Fitting an antibody to a bacterial protein-tyrosine-phosphatase

A tyrosine sits beside a glutamate on a helical patch of this bacterial protein-tyrosine-phosphatase, offering a binder both a ring to lean on and a hydroxyl for hydrogen bonding. The binder here is an antibody Fv. All structures and binding outcomes below are computed predictions, with no affinity measurements behind them.

Target sequence: MKSFLFVCLGNICRSPTAEAVFKFQAKQAGYDFKVSSAGTGAWHEGEPPDERSIKAGMKRGYDFQGQISRKISQKDFLEYDYILAMDKSNYQDLIMMCPEYLVPKISLFLNFSTGSRLDEVPDPYYGGKDGFNDVLDLIEQASEGLILSLN

Starting antibody: VH: EVQLQQSGPGLVKPSQTLSLTCAISGDSSSLKKSYWNWIRQSPSRGLEWLGRTFTSELQYNDYAVSVKSRITINPDTSKNQFSLQLNSVTPEDTAVYYCARLVYIDSIKEPGKVRRVWGQGTMVTVSS VL: QAVVTQPASVSGSPGQSITISCTGTSSDDLFWDFVSWYQQHPGKAPKLIIYEGSKRPSGISYRFSGSKSGNTASLTISGLQAEDEANYYCSSDLDFLSFGGGTKVTVL

Here is the predicted structure of the unmutated complex.
Amino acid sequence: MKSFLFVCLGNICRSPTAEAVFKFQAKQAGYDFKVSSAGTGAWHEGEPPDERSIKAGMKRGYDFQGQISRKISQKDFLEYDYILAMDKSNYQDLIMMCPEYLVPKISLFLNFSTGSRLDEVPDPYYGGKDGFNDVLDLIEQASEGLILSLN
Amino acid sequence: EVQLQQSGPGLVKPSQTLSLTCAISGDSSSLKKSYWNWIRQSPSRGLEWLGRTFTSELQYNDYAVSVKSRITINPDTSKNQFSLQLNSVTPEDTAVYYCARLVYIDSIKEPGKVRRVWGQGTMVTVSS
Amino acid sequence: QAVVTQPASVSGSPGQSITISCTGTSSDDLFWDFVSWYQQHPGKAPKLIIYEGSKRPSGISYRFSGSKSGNTASLTISGLQAEDEANYYCSSDLDFLSFGGGTKVTVL
Repeated sequence: MKSFLFVCLGNICRSPTAEAVFKFQAKQAGYDFKVSSAGTGAWHEGEPPDERSIKAGMKRGYDFQGQISRKISQKDFLEYDYILAMDKSNYQDLIMMCPEYLVPKISLFLNFSTGSRLDEVPDPYYGGKDGFNDVLDLIEQASEGLILSLN
Repeated sequence: EVQLQQSGPGLVKPSQTLSLTCAISGDSSSLKKSYWNWIRQSPSRGLEWLGRTFTSELQYNDYAVSVKSRITINPDTSKNQFSLQLNSVTPEDTAVYYCARLVYIDSIKEPGKVRRVWGQGTMVTVSS
Repeated sequence: QAVVTQPASVSGSPGQSITISCTGTSSDDLFWDFVSWYQQHPGKAPKLIIYEGSKRPSGISYRFSGSKSGNTASLTISGLQAEDEANYYCSSDLDFLSFGGGTKVTVL
């Protein structure tokens, strides 16, 4: 059984959405994977995902139930086969804390996207131009590409 | 498969700079987004990790505290090489120097497969 | 980081089992989950024989086994053979600043 860990900064917007989307799409494709998410920071530990992410995702039928923010630990690098960073800052933090031999598990999530020119999922937390629906579109595309790469 | 070939002088005078190069051959895609290490070994100190560089669009180095003030590790992606410079050497820096890549996973789909690659070693003597 | 200590030498006869200890003061629970063992014959680079405390890389004999308990990691060589005569080093993959001092194994 393959296992997947999605990682962003706070584990309340981007990586919980990626977890929910990938779980749904993997199930639709006939896979039963171990899927989780974590943050590189601890600021939101114990909190559920951001309500704006939940609202946008639930409108598309995604399930966020039971998700609680947590900071990544070094045990996660042993337990997960794929560790998927939302942006380059997340990627850099992960490779700096990862045991050297496990670094090949880490990649940028949008590297799996087949049609996007973006290589990072923008952080929607402070509002700005990127919106929670734009983030969701990017995550869906990359998740589809990741599932296709597994065949 | 990655192979590591070392070069550099085997004799260095005290207070001078020790300079070694490690040439990388094999699959060029595997030479990026990876850690590259220098390790030395002497009878009195055994195996001693000196530092590493991560080679990608982002570069950063991690150095052992014992040598941090004297060491530089530089990748040269155009030549598929990385170097060690150790300033202000003393006879206590006499050792066999190894470059190494410590990769334990051959495939993401087959975790736990292990591979380790070392250079051949370069004996460096620091003597007047 | 943590200093680890190994015995300077261990000896055994062909066919016997020997154990090499790697003991330290690390307070990091994960330090011991990431212990590696290296075999080094004279004039050659070290060879990885155990990683993650007890796992063997492909091509390493089942005669080599690793374990841990408390602040101690152990390497056991069963069915000792002449080719096992070498130096053996422990280290944690979380921290390469502290290789053990090495243990010379002599096959009598």

Residues are numbered sequentially along each chain, not by an antibody scheme. That tyrosine is target Y101, initially surrounded by heavy-chain Y104 and light-chain F34, E52 and D93. Target E100 makes polar contacts with heavy-chain N37 and R52, while heavy-chain Y35, F54 and Y60 gather around target I95. Each round modifies the current lead, beginning with this design.

Round 1: what does light-chain E52R, in CDR-L2, do?

Prediction: a large loss of affinity. The glutamate rests against target L78 and Y101 and hydrogen bonds to the latter. With arginine, the antibody cannot be placed reliably. A longer, positive side chain probably makes a poor substitute for that hydrogen-bond acceptor.

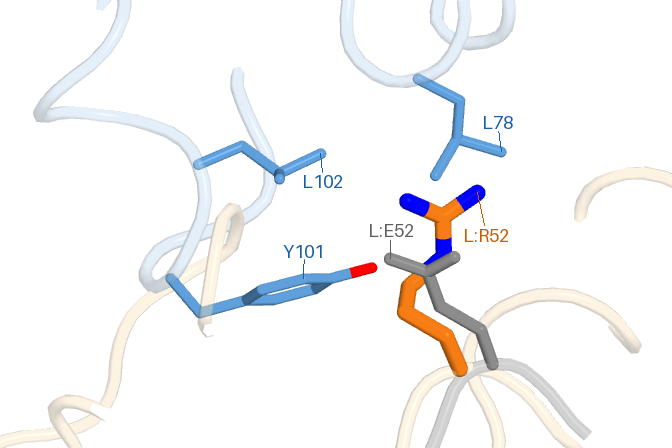
Light-chain E52R laid onto the earlier pose, with the old side chain gray, the new one orange, and target L78, Y101 and L102 blue. Dashes in these pictures mark polar contacts in a single prediction; some don't hold up in repeat predictions, and the text doesn't count them.

Round 2: how does heavy-chain I105F, in CDR-H3, fare?

Prediction: modelled affinity decreases sharply. The isoleucine has no consistent contact with the target, and the variant yields no trustworthy complex. Contacts do not explain the loss, though the bulkier ring might disturb the loop.

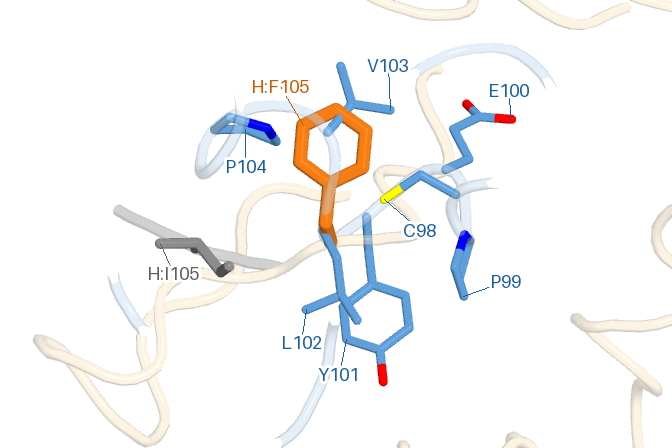
Heavy-chain I105F laid onto the earlier pose, with target residues C98 through P104.

Round 3: what follows from heavy-chain L58V, in CDR-H2?

Prediction: a gain in affinity, making this the current lead. Leucine touches only target Q92, whereas valine meets K88, Y91 and Q92. The shorter, branched side chain may let the loop settle against the helix. Heavy-chain E57 also gains contact with target Y91 and a hydrogen bond to N111, and the backbone of heavy-chain L102 bonds to target E100.

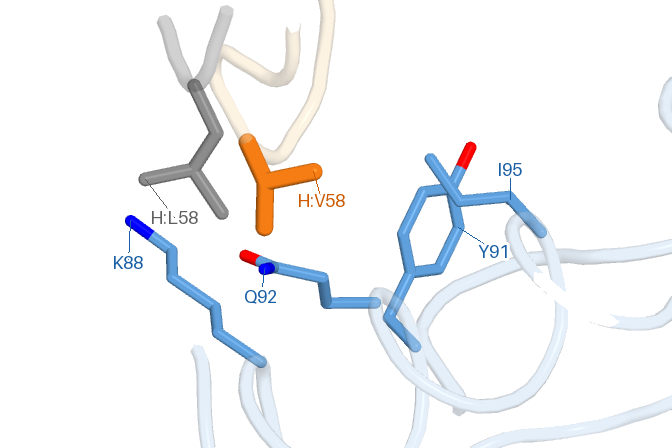
Heavy-chain L58V with target K88, Y91, Q92 and I95.

Round 4: what about heavy-chain Y60D, in the same loop?

Prediction: a far poorer binder. The tyrosine lies against target I95 and M96, while the aspartate variant has no dependable binding pose. A small, charged group is probably ill suited to covering these hydrophobic side chains.

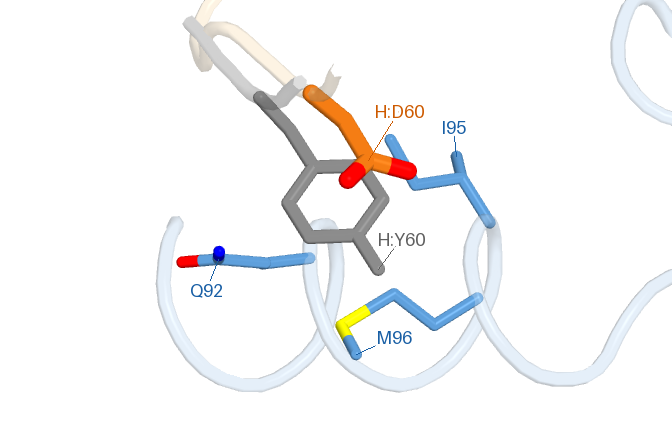
Heavy-chain Y60D with target Q92, I95 and M96.

Round 5: how does light-chain E52Y compare?

Prediction: binding is expected to weaken greatly. The new ring touches target L78 and Y101, and heavy-chain S56 picks up target Y91, but the glutamate's hydrogen bond to target Y101 disappears. Together with the arginine result, this suggests that a compact acidic partner matters more here than added bulk.

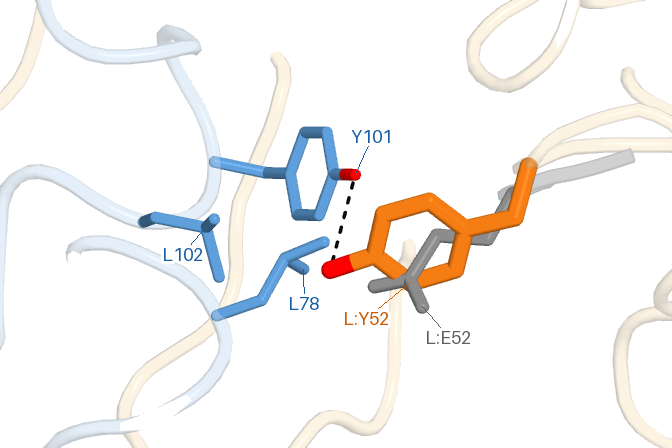
Light-chain E52Y with target L78, Y101 and L102.

Round 6: what happens with heavy-chain S56V/I108Y, in CDR-H2 and CDR-H3?

Prediction: computed affinity decreases steeply. The serine only grazes target Y91, and the isoleucine brushes target K2 and D81. Neither replacement holds a contact. The antibody shifts, separating heavy-chain V58 from target Q92 and breaking the bond from heavy-chain L102 to target E100. Either change, or both, could be responsible.

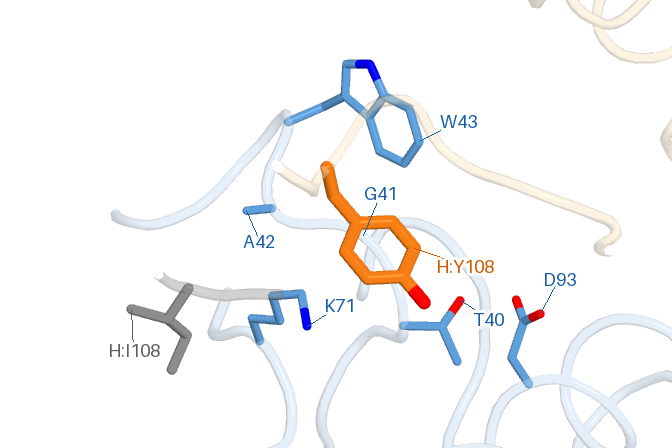
Heavy-chain I108Y, with the old binder laid onto the new pose, alongside target T40, G41, A42, W43, K71 and D93.

Round 7: what is the effect of heavy-chain E57L, in CDR-H2?

Prediction: a loss of affinity. Leucine keeps the glutamate's contacts with target Y91 and L108, but its nonpolar side chain cannot hydrogen bond to target N111. That is the visible difference, although how the residue suits the loop's shape may matter too.

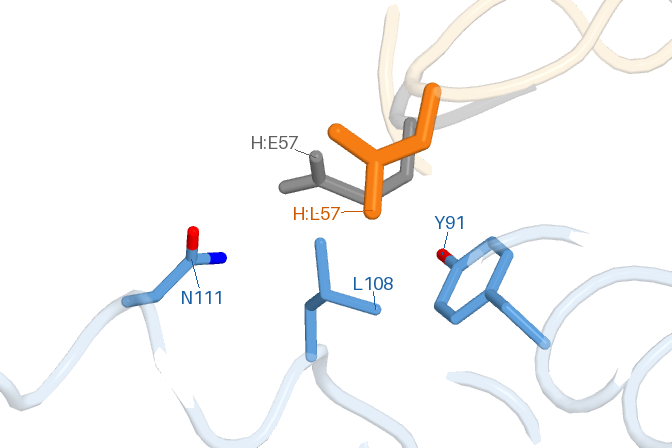
Heavy-chain E57L with target Y91, L108 and N111.

Round 8: what comes of heavy-chain E57P/light-chain W32I, in CDR-H2 and CDR-L1?

Prediction: a better binder, and both changes enter the current lead. Proline also touches target Y91 and L108 without bonding to N111, so that bond appears dispensable. Its ring may steady the loop in a way leucine cannot. Light-chain position 32 has no lasting target contact before or after, but neither change is tested alone, so credit stays unassigned.

In CDR-H3, heavy-chain Y104 gains a backbone-to-backbone hydrogen bond with target Y101, and heavy-chain R116 comes against the same tyrosine. Heavy-chain L102 gives up its bond to target E100.

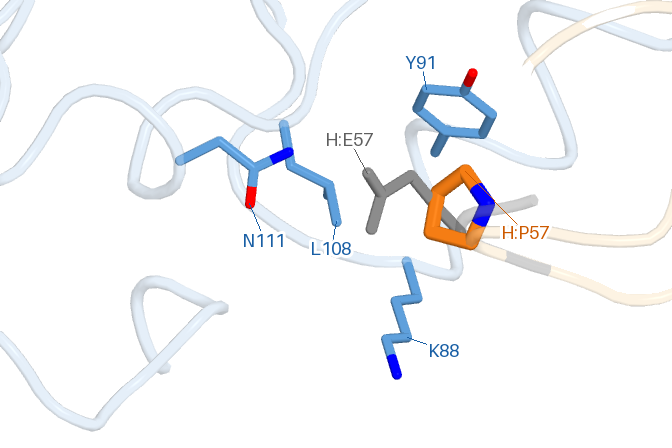
Heavy-chain E57P with target K88, Y91, L108 and N111.

Round 9: how does the design respond to heavy-chain Y35R/V103I, in CDR-H1 and CDR-H3?

Prediction: expected affinity decreases dramatically. The tyrosine hydrogen bonds to the backbone of target I95 and nestles among I95, E100 and V103 of the target. The heavy-chain valine touches target P104. No convincing complex emerges for the variant. Losing the well-connected ring is a plausible cause, but the larger isoleucine could contribute.

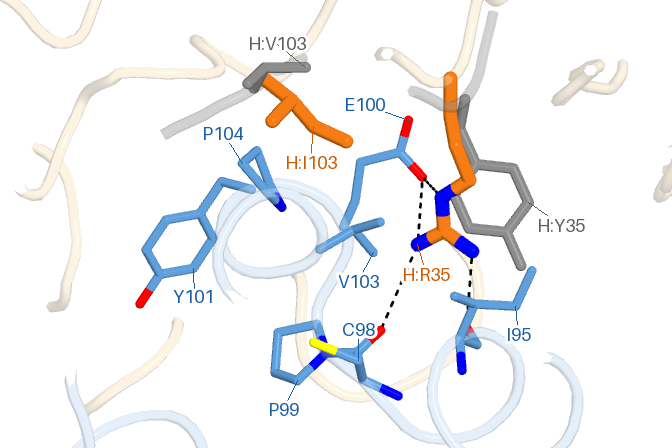
Heavy-chain Y35R/V103I with target residues including I95, E100, V103 and P104.

Round 10: what does heavy-chain S107Q, in CDR-H3, do?

Prediction: affinity is about the same in the model, and the current lead keeps serine. Neither polar side chain engages the target consistently, so glutamine's extra reach seems to go unused.

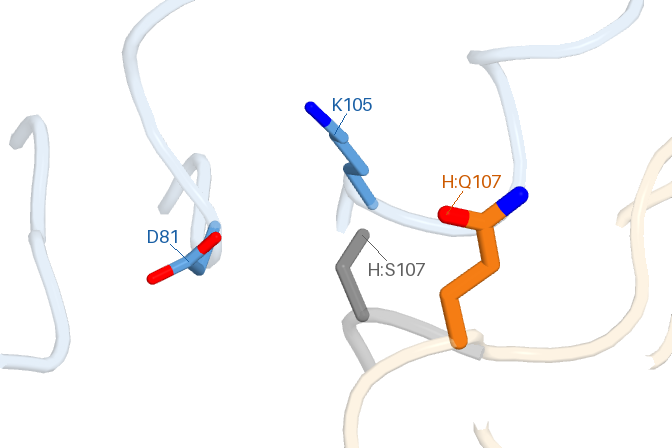
Heavy-chain S107Q with target D81 and K105.

Round 11: how does heavy-chain W36L, in CDR-H1, turn out?

Prediction: computed affinity increases, and the change joins the current lead. Neither residue has a steady target contact, so the effect is presumably indirect, perhaps through repacking beneath heavy-chain Y35 and N37. Heavy-chain Y60, L102 and Y104 gain contacts with target Q92, Y101 and P104, respectively. In exchange, heavy-chain R52 loses its salt bridge to target E100, and the contacts with target Y101 gained in round 8 go.

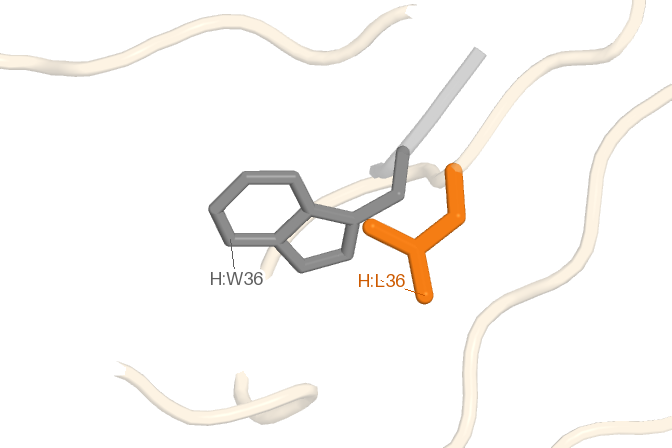
Heavy-chain W36L, with no target residue near enough to be drawn.

Round 12: what about heavy-chain F54L, in CDR-H2?

Prediction: a much poorer binder. Phenylalanine spans target Y91, I95 and V103, whereas leucine reaches only I95. Heavy-chain Y35 also loses its packing against target I95 and V103, and light-chain L30 parts from target K75. Hydrophobicity alone seems insufficient without the ring's broad, flat shape.

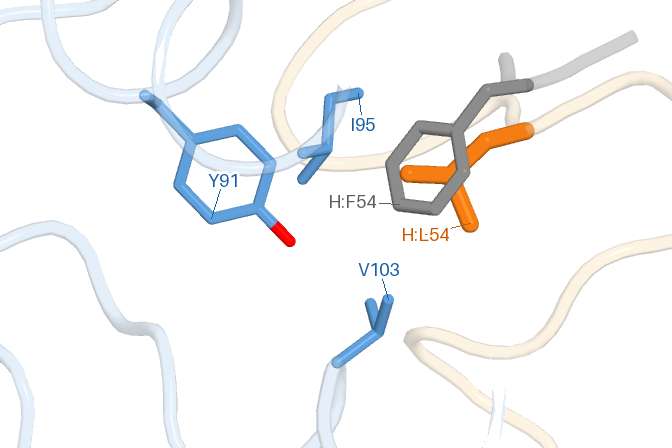
Heavy-chain F54L with target Y91, I95 and V103.

Round 13: what follows from light-chain L94G, in CDR-L3?

Prediction: essentially unchanged affinity, so leucine stays. It lies against target Q74 and hydrogen bonds to it through the backbone. Glycine merely skims target Q74, M97 and C98, and light-chain D93 loses touch with target Y101. These contacts apparently contribute little on balance.

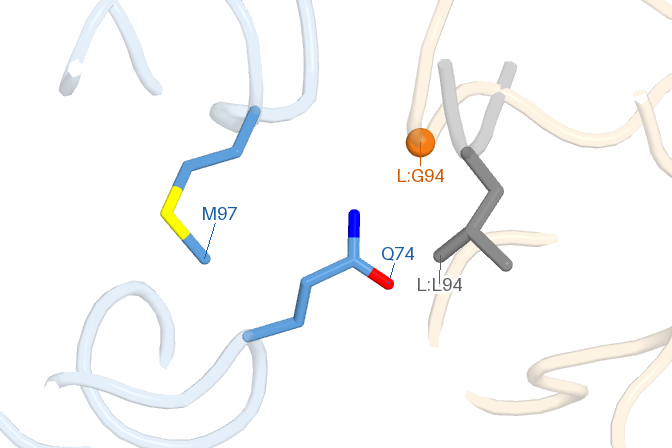
Light-chain L94G with target Q74 and M97.

Round 14: how does light-chain Y51N, in the framework, fare?

Prediction: modelled binding holds roughly level, and the change is not kept. Tyrosine leans on target Y101, while the smaller asparagine makes no persistent contact. This pairing of rings therefore seems optional.

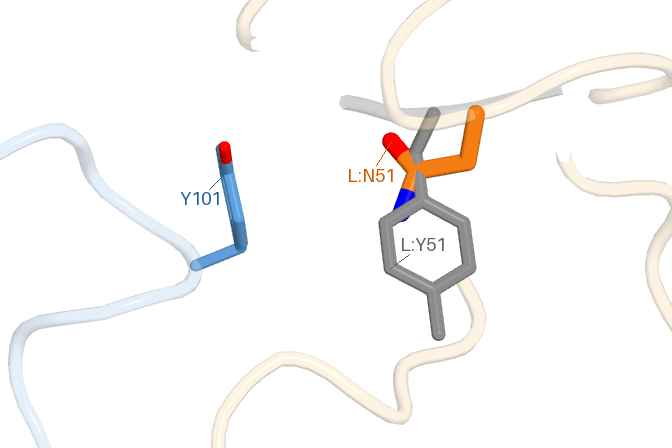
Light-chain Y51N with target Y101.

The best design overall comes from round 11. It carries heavy-chain W36L/E57P/L58V and light-chain W32I, and is a far better predicted binder than the start, with a confidently modelled interface.

Final antibody: VH: EVQLQQSGPGLVKPSQTLSLTCAISGDSSSLKKSYLNWIRQSPSRGLEWLGRTFTSPVQYNDYAVSVKSRITINPDTSKNQFSLQLNSVTPEDTAVYYCARLVYIDSIKEPGKVRRVWGQGTMVTVSS VL: QAVVTQPASVSGSPGQSITISCTGTSSDDLFIDFVSWYQQHPGKAPKLIIYEGSKRPSGISYRFSGSKSGNTASLTISGLQAEDEANYYCSSDLDFLSFGGGTKVTVL

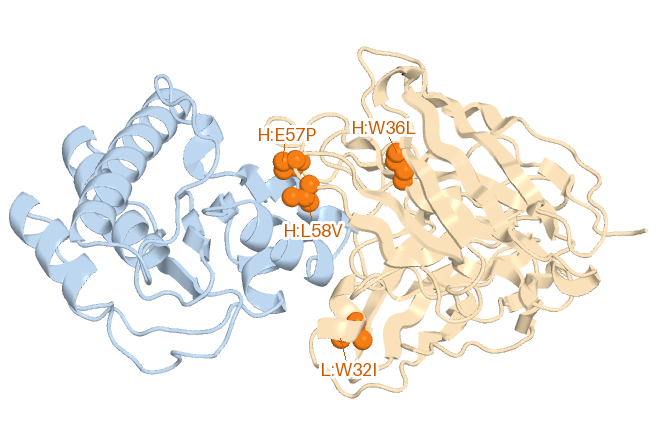
The whole final complex, with the target pale blue, the antibody pale orange and side chains that differ from the start as orange spheres.

The predictions favor aromatic cover over target Y91, I95, M96 and V103. Heavy-chain F54 and Y60 are the clearest cases, with heavy-chain Y35 probably important too. Beside them, compact nonpolar residues fit well: heavy-chain V58 against target K88, Y91 and Q92, and heavy-chain P57, tested only alongside light-chain I32, against target Y91 and L108. Behind the interface, leucine is preferred to tryptophan at heavy-chain position 36.

Near target Y101, the predictions favor keeping glutamate at light-chain position 52, although light-chain S36 supplies the hydrogen bond in the final model. Target E100 finishes with polar partners, including heavy-chain N37 and a salt bridge from heavy-chain R116. Heavy-chain position 107 and light-chain positions 51 and 94 tolerate the changes tried. The predictions argue against replacing the central heavy-chain rings with smaller or charged residues, putting bulky side chains at light-chain position 52, and making heavy-chain E57L, I105F or S56V/I108Y.